# Shaping a nanobody against a gelsolin-like domain

The target is a gelsolin-like domain-containing protein from a Thorarchaeota archaeon. The site considered here spans a helix, neighbouring strands and their adjoining loops.

Target sequence: MATAYQMHDDGTTEEVKFEKSGLSDDGVYCIVDDSSKSIFLWKGRNADVRSKFVGARAASQIRSQHGNGYRVHPIDAGEEPSDFWDSFD

Starting nanobody: DVQLQESGGGLVQAGGSLRLSCAASGSIDSLLFMGWWRQAPGKEREFVARITTSGNTYLADSVKGRFTISIDSAENTLALQMNRLKPEDTAVYYCFAFNFPEYWGQGTQVTVSS

The two are predicted to dock like this:
Amino acid sequence: MATAYQMHDDGTTEEVKFEKSGLSDDGVYCIVDDSSKSIFLWKGRNADVRSKFVGARAASQIRSQHGNGYRVHPIDAGEEPSDFWDSFD
Amino acid sequence: DVQLQESGGGLVQAGGSLRLSCAASGSIDSLLFMGWWRQAPGKEREFVARITTSGNTYLADSVKGRFTISIDSAENTLALQMNRLKPEDTAVYYCFAFNFPEYWGQGTQVTVSS
Repeated sequence: MATAYQMHDDGTTEEVKFEKSGLSDDGVYCIVDDSSKSIFLWKGRNADVRSKFVGARAASQIRSQHGNGYRVHPIDAGEEPSDFWDSFD
Repeated sequence: DVQLQESGGGLVQAGGSLRLSCAASGSIDSLLFMGWWRQAPGKEREFVARITTSGNTYLADSVKGRFTISIDSAENTLALQMNRLKPEDTAVYYCFAFNFPEYWGQGTQVTVSS
């Protein structure tokens, strides 16, 4: 089960529906996958530098509140691991 | 600011049930998730459960199948239903909420006697 959070450069954050085609190339997202205890910092190709920076700090804070053994994995759009989109339940 | 107030703790016999509540007030519209941690005497704080604003839940392995987390958005109340309680569930249970920063309640004692 995965939950996605979209990060904005003005510091606002919102939960968004996580679907394979639902992430914007303009955005930065933290995708929390509890089955693998992973937090993926997904950075869209067109995301600005401030949003990427805000996203990195957010991923760390989310990890601290998720308990045992969660790890942050940075992902650039288009450079996802080959099974990335198929690894979510 | 967000304020969290726990209630529902107490003494219960093993095998029994308790329902904890956490009332949230203040700037709650922007919260990303809420949940529960617990701390037993002499131990580090332990994650129990979390729920997102969309209703996605995650429970620690030690409580899966026995505990259920839910939120009543109309009353802004987080709940933890604890069934089939064991003495090892004895702890102070803390409500938390998160939206950069994190917010914590004062905790409520749960004691499970044999």

Numbering runs sequentially along each chain, not by an antibody scheme. All structures and binding effects here are computed estimates that only experiments could confirm.

Every replacement is in the nanobody, and each design is built on and compared with the best so far, the incumbent. The starting nanobody has no reliable modelled pose.

## Design 1

Ser54 to Asp adds a negative charge to CDR2, where no contacts can yet be assigned. Predicted affinity decreases, and the start remains the incumbent. The pose is still uncertain, so the cause is unclear.

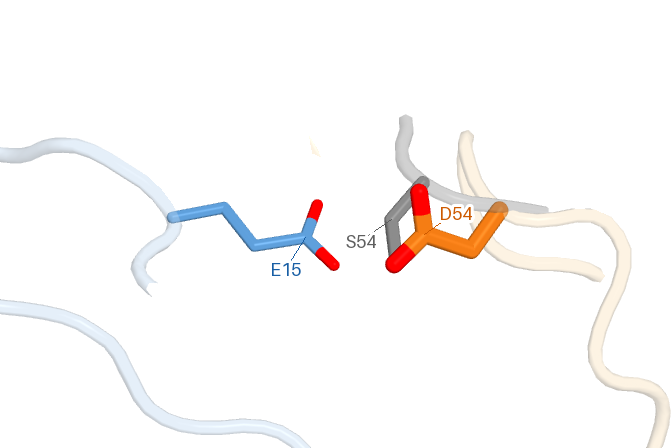
Ser54 to Asp near target Glu15, with the old side chain gray, the new one orange and target residues blue. Here and below, any dashes link polar atoms that lie close in one sampled model; some don't hold up in repeat predictions, and the text doesn't count them.

## Design 2

Leu32 to Phe, Arg50 to Lys and Phe96 to Met alter all three CDRs, at positions with no established partners. Predicted affinity decreases, so all are dropped. Again no dependable pose emerges to explain why.

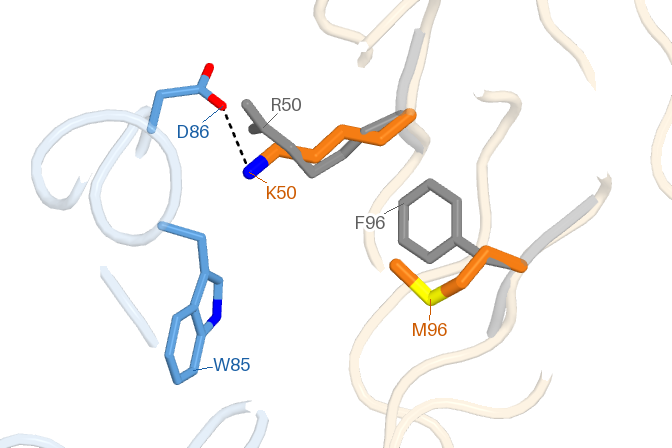
Arg50 to Lys and Phe96 to Met with target Trp85 and Asp86, the old binder overlaid on the new pose.

## Design 3

Thr57 to Phe puts an aromatic ring at another CDR2 position without known contacts. Predicted affinity increases, making this the incumbent. The nanobody now settles into a defined pose, yet Phe57 has no lasting contact with the target, so its effect may be indirect.

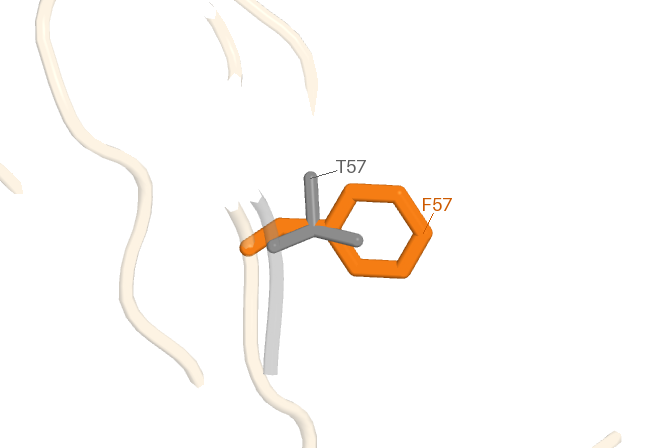
Thr57 to Phe, with no target residue near enough to draw.

## Design 4

Phe33 to Val, Arg50 to Val, Phe96 to Gln and Phe98 to Leu come together. The three rings collectively cover target Gln61, Ile62, Gln65 and His66. Arg50 forms a salt bridge with target Asp34 and hydrogen bonds to His66 and Tyr70.

Predicted affinity decreases sharply, and the incumbent stays. The pose becomes unreliable, plausibly because aromatic packing and a charge pair vanish at once.

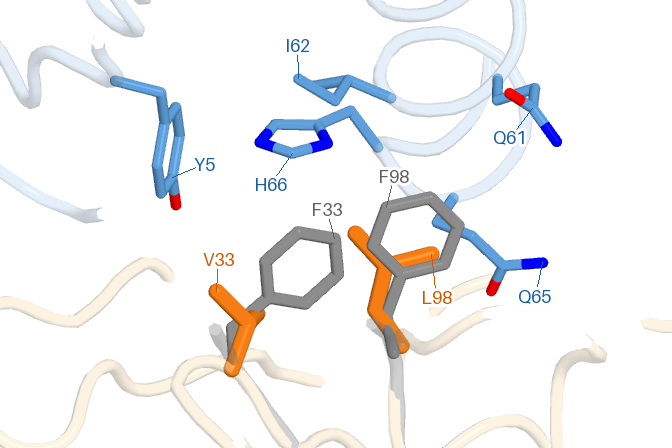
Phe98 to Leu and Phe33 to Val, overlaid on the earlier pose beside target Tyr5, Gln61, Ile62, Gln65 and His66.

## Design 5

Ser54 to Arg replaces a side chain that hydrogen bonds to target Glu15. Predicted affinity increases, and Arg54 is carried forward. It makes a backbone hydrogen bond to Glu15 and lies along Glu15 and Val16. Its length and positive charge probably suit this acidic strand, consistent with Asp faring poorly, although no salt bridge appears.

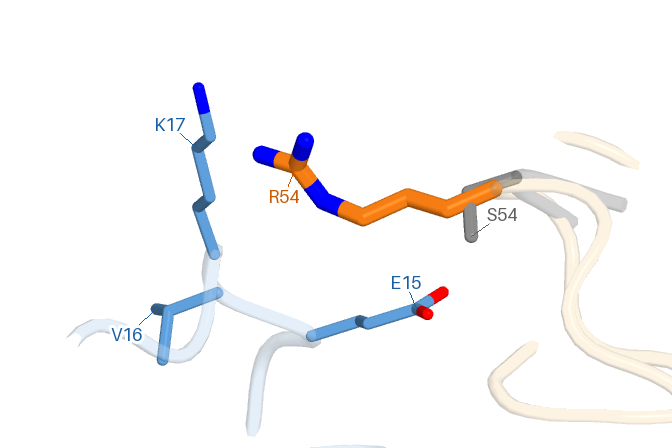
Ser54 to Arg beside target Glu15, Val16 and Lys17.

## Design 6

Phe33 to Val, Arg50 to Tyr, Phe96 to Tyr and Phe98 to Asn revisit the same quartet. Phe33 touches target Tyr5, Gln65 and His66, Arg50 pairs with Asp34, Phe96 grazes Gln65, and Phe98 rests on the helix.

The result is a large decrease in predicted affinity, and the set is discarded. With no credible pose, the new tyrosines seem unable to make up for the lost charge and packing.

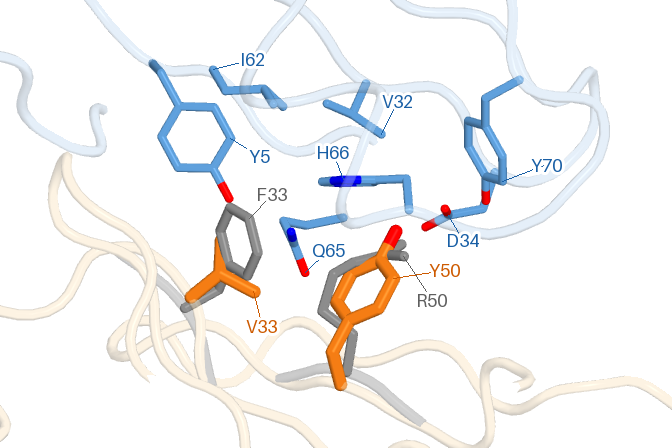
Arg50 to Tyr and Phe33 to Val, overlaid on the earlier pose near target Tyr5, Asp34, Gln65 and His66.

## Design 7

Phe100 to Asn swaps out a CDR3 ring lying against target Thr13, Ala58, Gln61 and Ile62. Predicted affinity decreases, so Phe100 stays. Asn100 hydrogen bonds to Gln61, and binder Thr53 gains a backbone bond to Glu15, but these apparently do not repay the lost nonpolar contact.

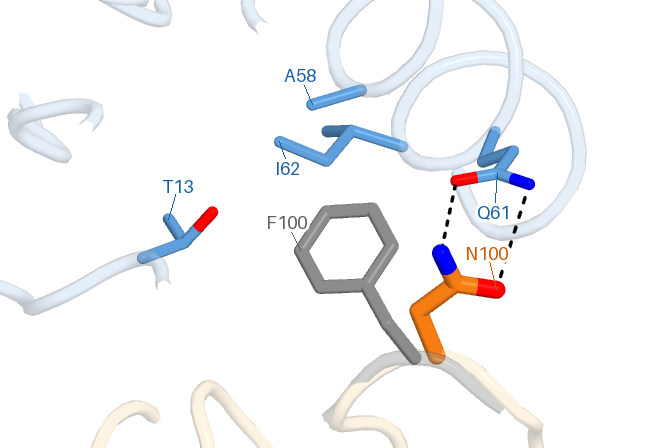
Phe100 to Asn among target Thr13, Ala58, Gln61 and Ile62.

## Design 8

Thr52 to Phe, Arg54 to Gly, Tyr58 to Leu and Phe96 to Tyr mostly concern CDR2. Thr52 and Arg54 hydrogen bond to target Glu15, binder Tyr58 leans on Asp34, and Phe96 brushes Gln65.

Predicted affinity decreases steeply, leaving the incumbent in place. The pose is no longer defined, perhaps because the hold on Glu15 is disrupted.

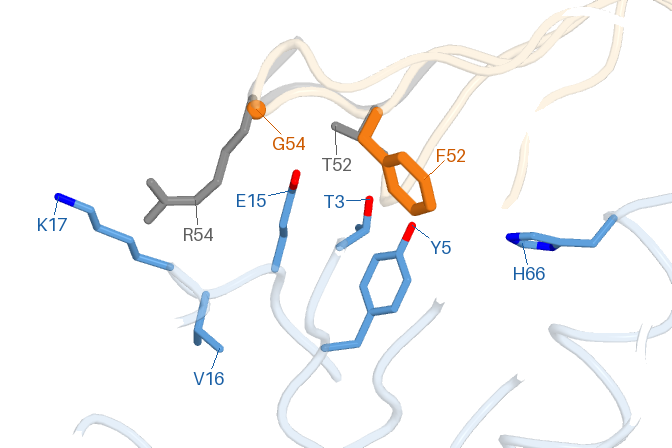
Thr52 to Phe and Arg54 to Gly, overlaid on the earlier pose near target Glu15, Val16 and Lys17.

## Design 9

Arg54 to Lys and Asn56 to Ile change two hydrogen bond partners of target Glu15. Alongside them, Phe96 to Leu alters a marginal contact with Gln65, and Phe100 to Val shrinks the ring between Thr13 and the helix.

None is kept, as predicted affinity decreases greatly. No trustworthy pose remains. Preserving the charge at 54 does not rescue this combination, but Lys itself cannot be blamed.

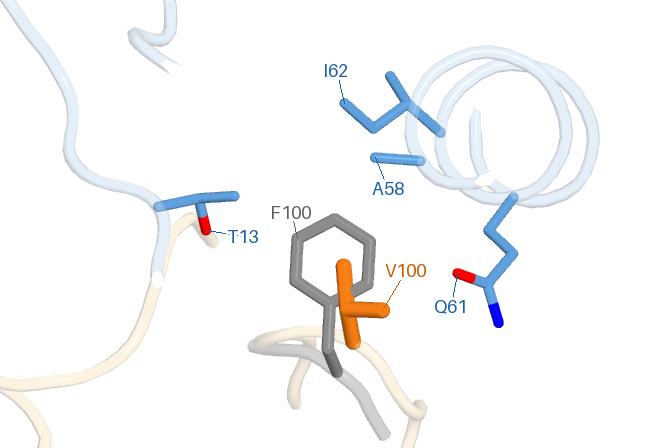
Phe100 to Val with target Thr13, Ala58, Gln61 and Ile62.

## Design 10

This design combines Leu32 to Asp, Arg54 to Leu, Tyr58 to Asn and Glu102 to Phe. Leu32 sits on target Tyr5, Thr13 and Glu14, Arg54 on Glu15 and Val16, and binder Tyr58 on Asp34, while Glu102 hydrogen bonds to Gln65.

Predicted affinity decreases markedly, and the incumbent holds. The pose is unresolved. One possible cause is the added negative charge facing an already acidic strand.

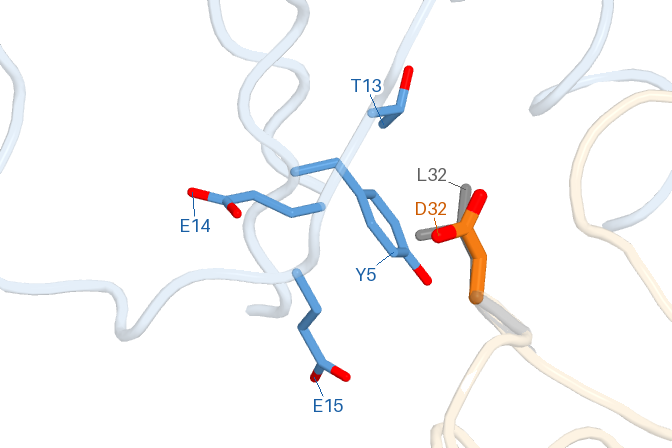
Leu32 to Asp, overlaid on the earlier pose by target Tyr5, Thr13, Glu14 and Glu15.

## Design 11

Phe98 to Trp enlarges the ring touching target Gln61, Ile62 and Gln65. Predicted affinity decreases, and Phe98 is retained. Trp98 reaches Ala58 and hydrogen bonds to Gln61, while binder Phe100 picks up target Val54 and Arg57. However, Thr52 and Arg54 lose their hydrogen bonds to Glu15. Two bulky CDR3 rings may shift the nanobody at CDR2's expense.

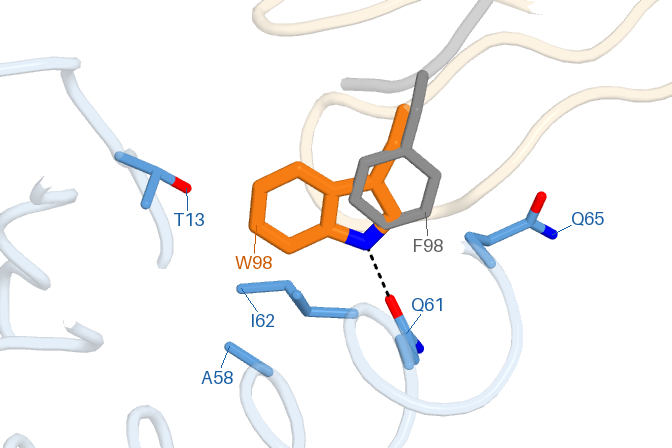
Phe98 to Trp with target Thr13, Ala58, Gln61, Ile62 and Gln65.

## Design 12

Thr53 to Ser, Asn56 to Tyr, Pro101 to Thr and Glu102 to Ser span two loops. Thr53 only skims target Glu15, Asn56 hydrogen bonds to it, Pro101 has no persistent partner, and Glu102 bonds to Gln65.

Predicted affinity increases, and all four enter the incumbent. Ser53 bonds to Glu15 through backbone and side chain, while Tyr56 touches Met1 and hydrogen bonds to Asp34. Ser102 keeps the Gln65 bond, and Thr101 makes no stable contact. The richer CDR2 network is a likely reason, though no replacement is isolated.

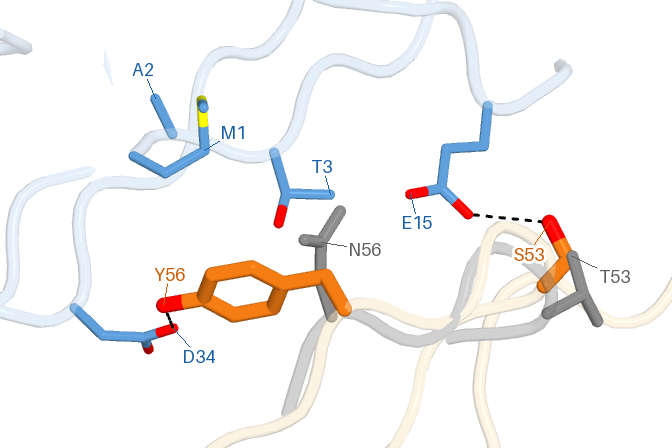
Asn56 to Tyr and Thr53 to Ser near target Met1, Thr3, Glu15 and Asp34.

## Design 13

Phe100 to Asn returns on the new background, where the ring contacts target Thr13, Ala58, Gln61 and Ile62 and its backbone bonds to Gln61. Predicted affinity is essentially unchanged, so the incumbent stays. Asn100 now hydrogen bonds to Thr13 and the Gly11 backbone, and binder Phe33 gains contact with Tyr5. These gains seem to balance the lost packing.

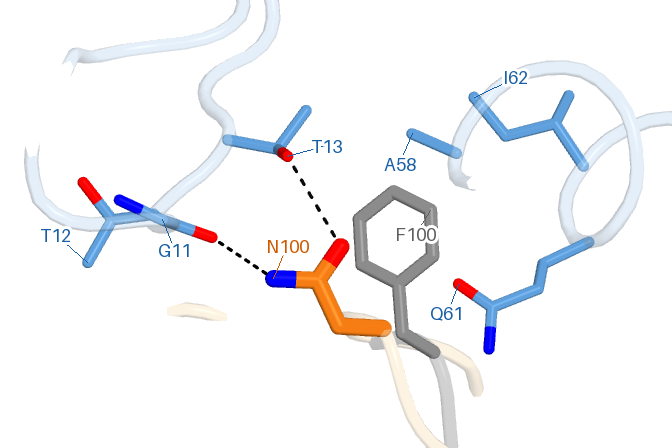
Phe100 to Asn with target Gly11, Thr13 and Gln61.

## Design 14

Leu32 to Trp, Tyr56 to Arg and Phe100 to Tyr are tried together. Leu32 meets target Tyr5 and Thr13, Tyr56 meets Met1 and Asp34, and Phe100 lies between Thr13 and the helix.

A large decrease in predicted affinity rules them out. No reliable pose is found. Crowding around Thr13 is conceivable, as is a cost from losing the Tyr56 ring.

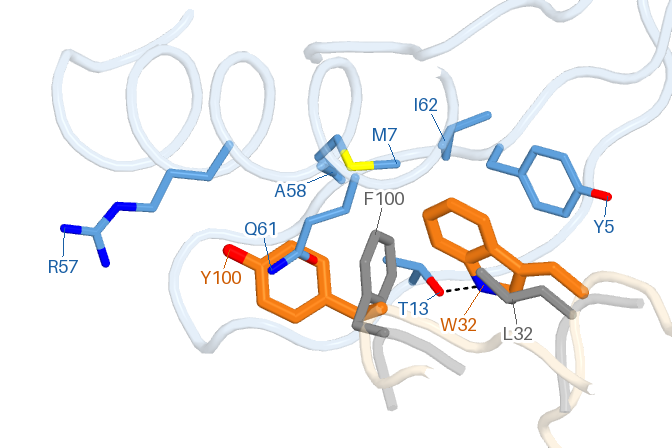
Leu32 to Trp and Phe100 to Tyr near target Tyr5, Thr13, Gln61 and Ile62.

## Design 15

Asp29 to Ser joins Phe98 to Trp and Phe100 to Asn. Asp29 has no regular partner, while both rings touch target Gln61 and Ile62, with Phe98 also reaching Gln65 and Phe100 reaching Thr13 and Ala58.

Predicted affinity increases greatly, giving a new incumbent. Trp98 covers Thr13, Ala58, Gln61 and Ile62 and hydrogen bonds to Gln61. Asn100 bonds to Thr13 and the Gly11 backbone. Binder Phe33 adds Tyr5 and Ile62, and framework Trp37 bonds to the Gln65 backbone, though Ser102 loses its bond to that residue.

Neither CDR3 replacement helped alone, which suggests that the small Asn makes room for the large Trp. Ser29 stays off the target, but its contribution cannot be excluded, and Trp98 was previously tested on an older background.

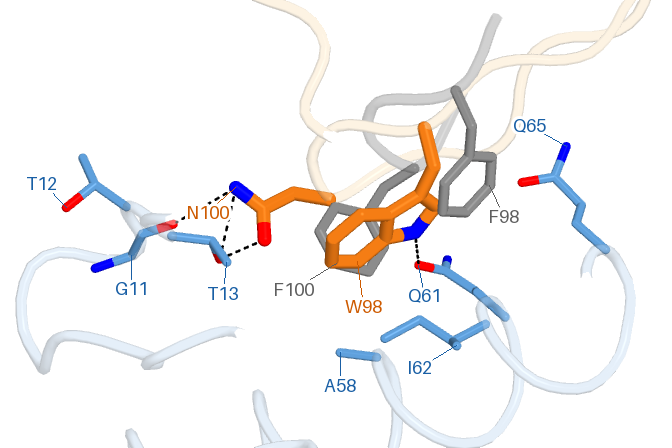
Phe98 to Trp and Phe100 to Asn with target Gly11, Thr13, Ala58, Gln61 and Ile62.

## Design 16

Arg54 to Tyr replaces a residue that stretches along target Glu15, Val16 and Lys17 and bonds to Glu15 through its backbone. Predicted affinity decreases sharply, so Arg54 remains. This single change leaves the pose uncertain, suggesting that a rigid, neutral ring cannot stand in for a flexible, positive chain here.

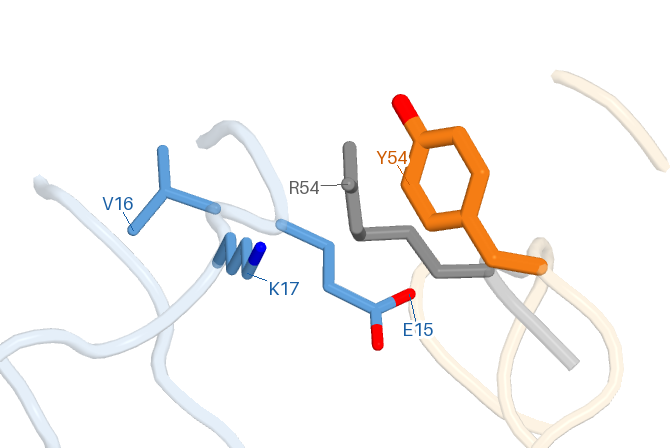
Arg54 to Tyr, overlaid on the earlier pose along target Glu15, Val16 and Lys17.

## Design 17

Ala97 to Leu enlarges a CDR3 residue whose backbone hydrogen bonds to target Gln65. Predicted affinity decreases substantially, and Ala97 stays. Leu97 has no steady contact, and binder Trp37 and Tyr103 also lose their bonds to Gln65, although Ser102 regains one. The extra bulk probably distorts the loop around Gln65.

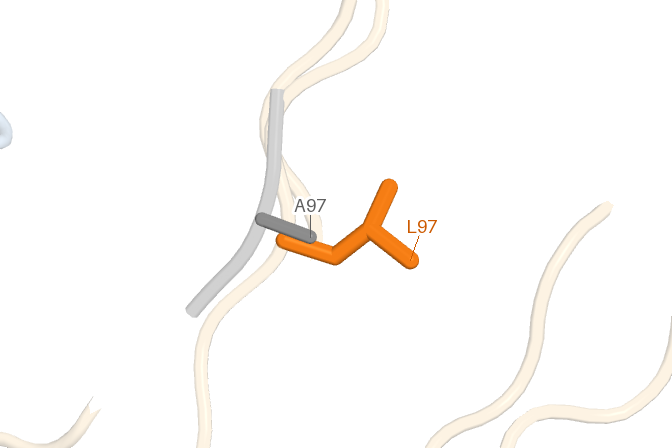
Ala97 to Leu, with no target residue within drawing range.

## What the predictions favor

Design 15 is the best overall, with a confidently modelled interface and a predicted affinity far above that of the start.

Final nanobody: DVQLQESGGGLVQAGGSLRLSCAASGSISSLLFMGWWRQAPGKEREFVARITSRGYFYLADSVKGRFTISIDSAENTLALQMNRLKPEDTAVYYCFAWNNTSYWGQGTQVTVSS

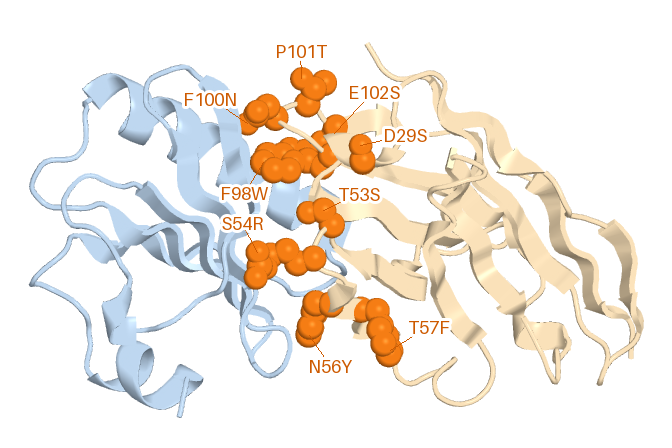
The final complex, with the target pale blue, the nanobody pale orange and side chains that differ from the start as orange spheres.

On the target's helix, from Ala58 to His66, the predictions favor aromatic cover from binder Phe33, Phe96 and Trp98, supported by framework Trp37, Phe47 and Trp104. They favor a small Ala97, which joins Tyr103 in backbone bonding to target Gln65. Beside Trp98, a compact polar Asn100 suits target Gly11 and Thr13, while Leu32 covers Tyr5 and Thr13.

The target's acidic residues call for hydrogen bond donors and positive charge. Binder Thr52, Ser53 and Arg54 hold Glu15, while Arg50, Tyr56 and Tyr58 gather around Asp34.

The predictions argue against Asp or Tyr at 54, Leu at 97, and Trp98 next to Phe100. They also disfavor stripping Arg50 and the helix-facing rings together, although the separate costs of those losses are unknown.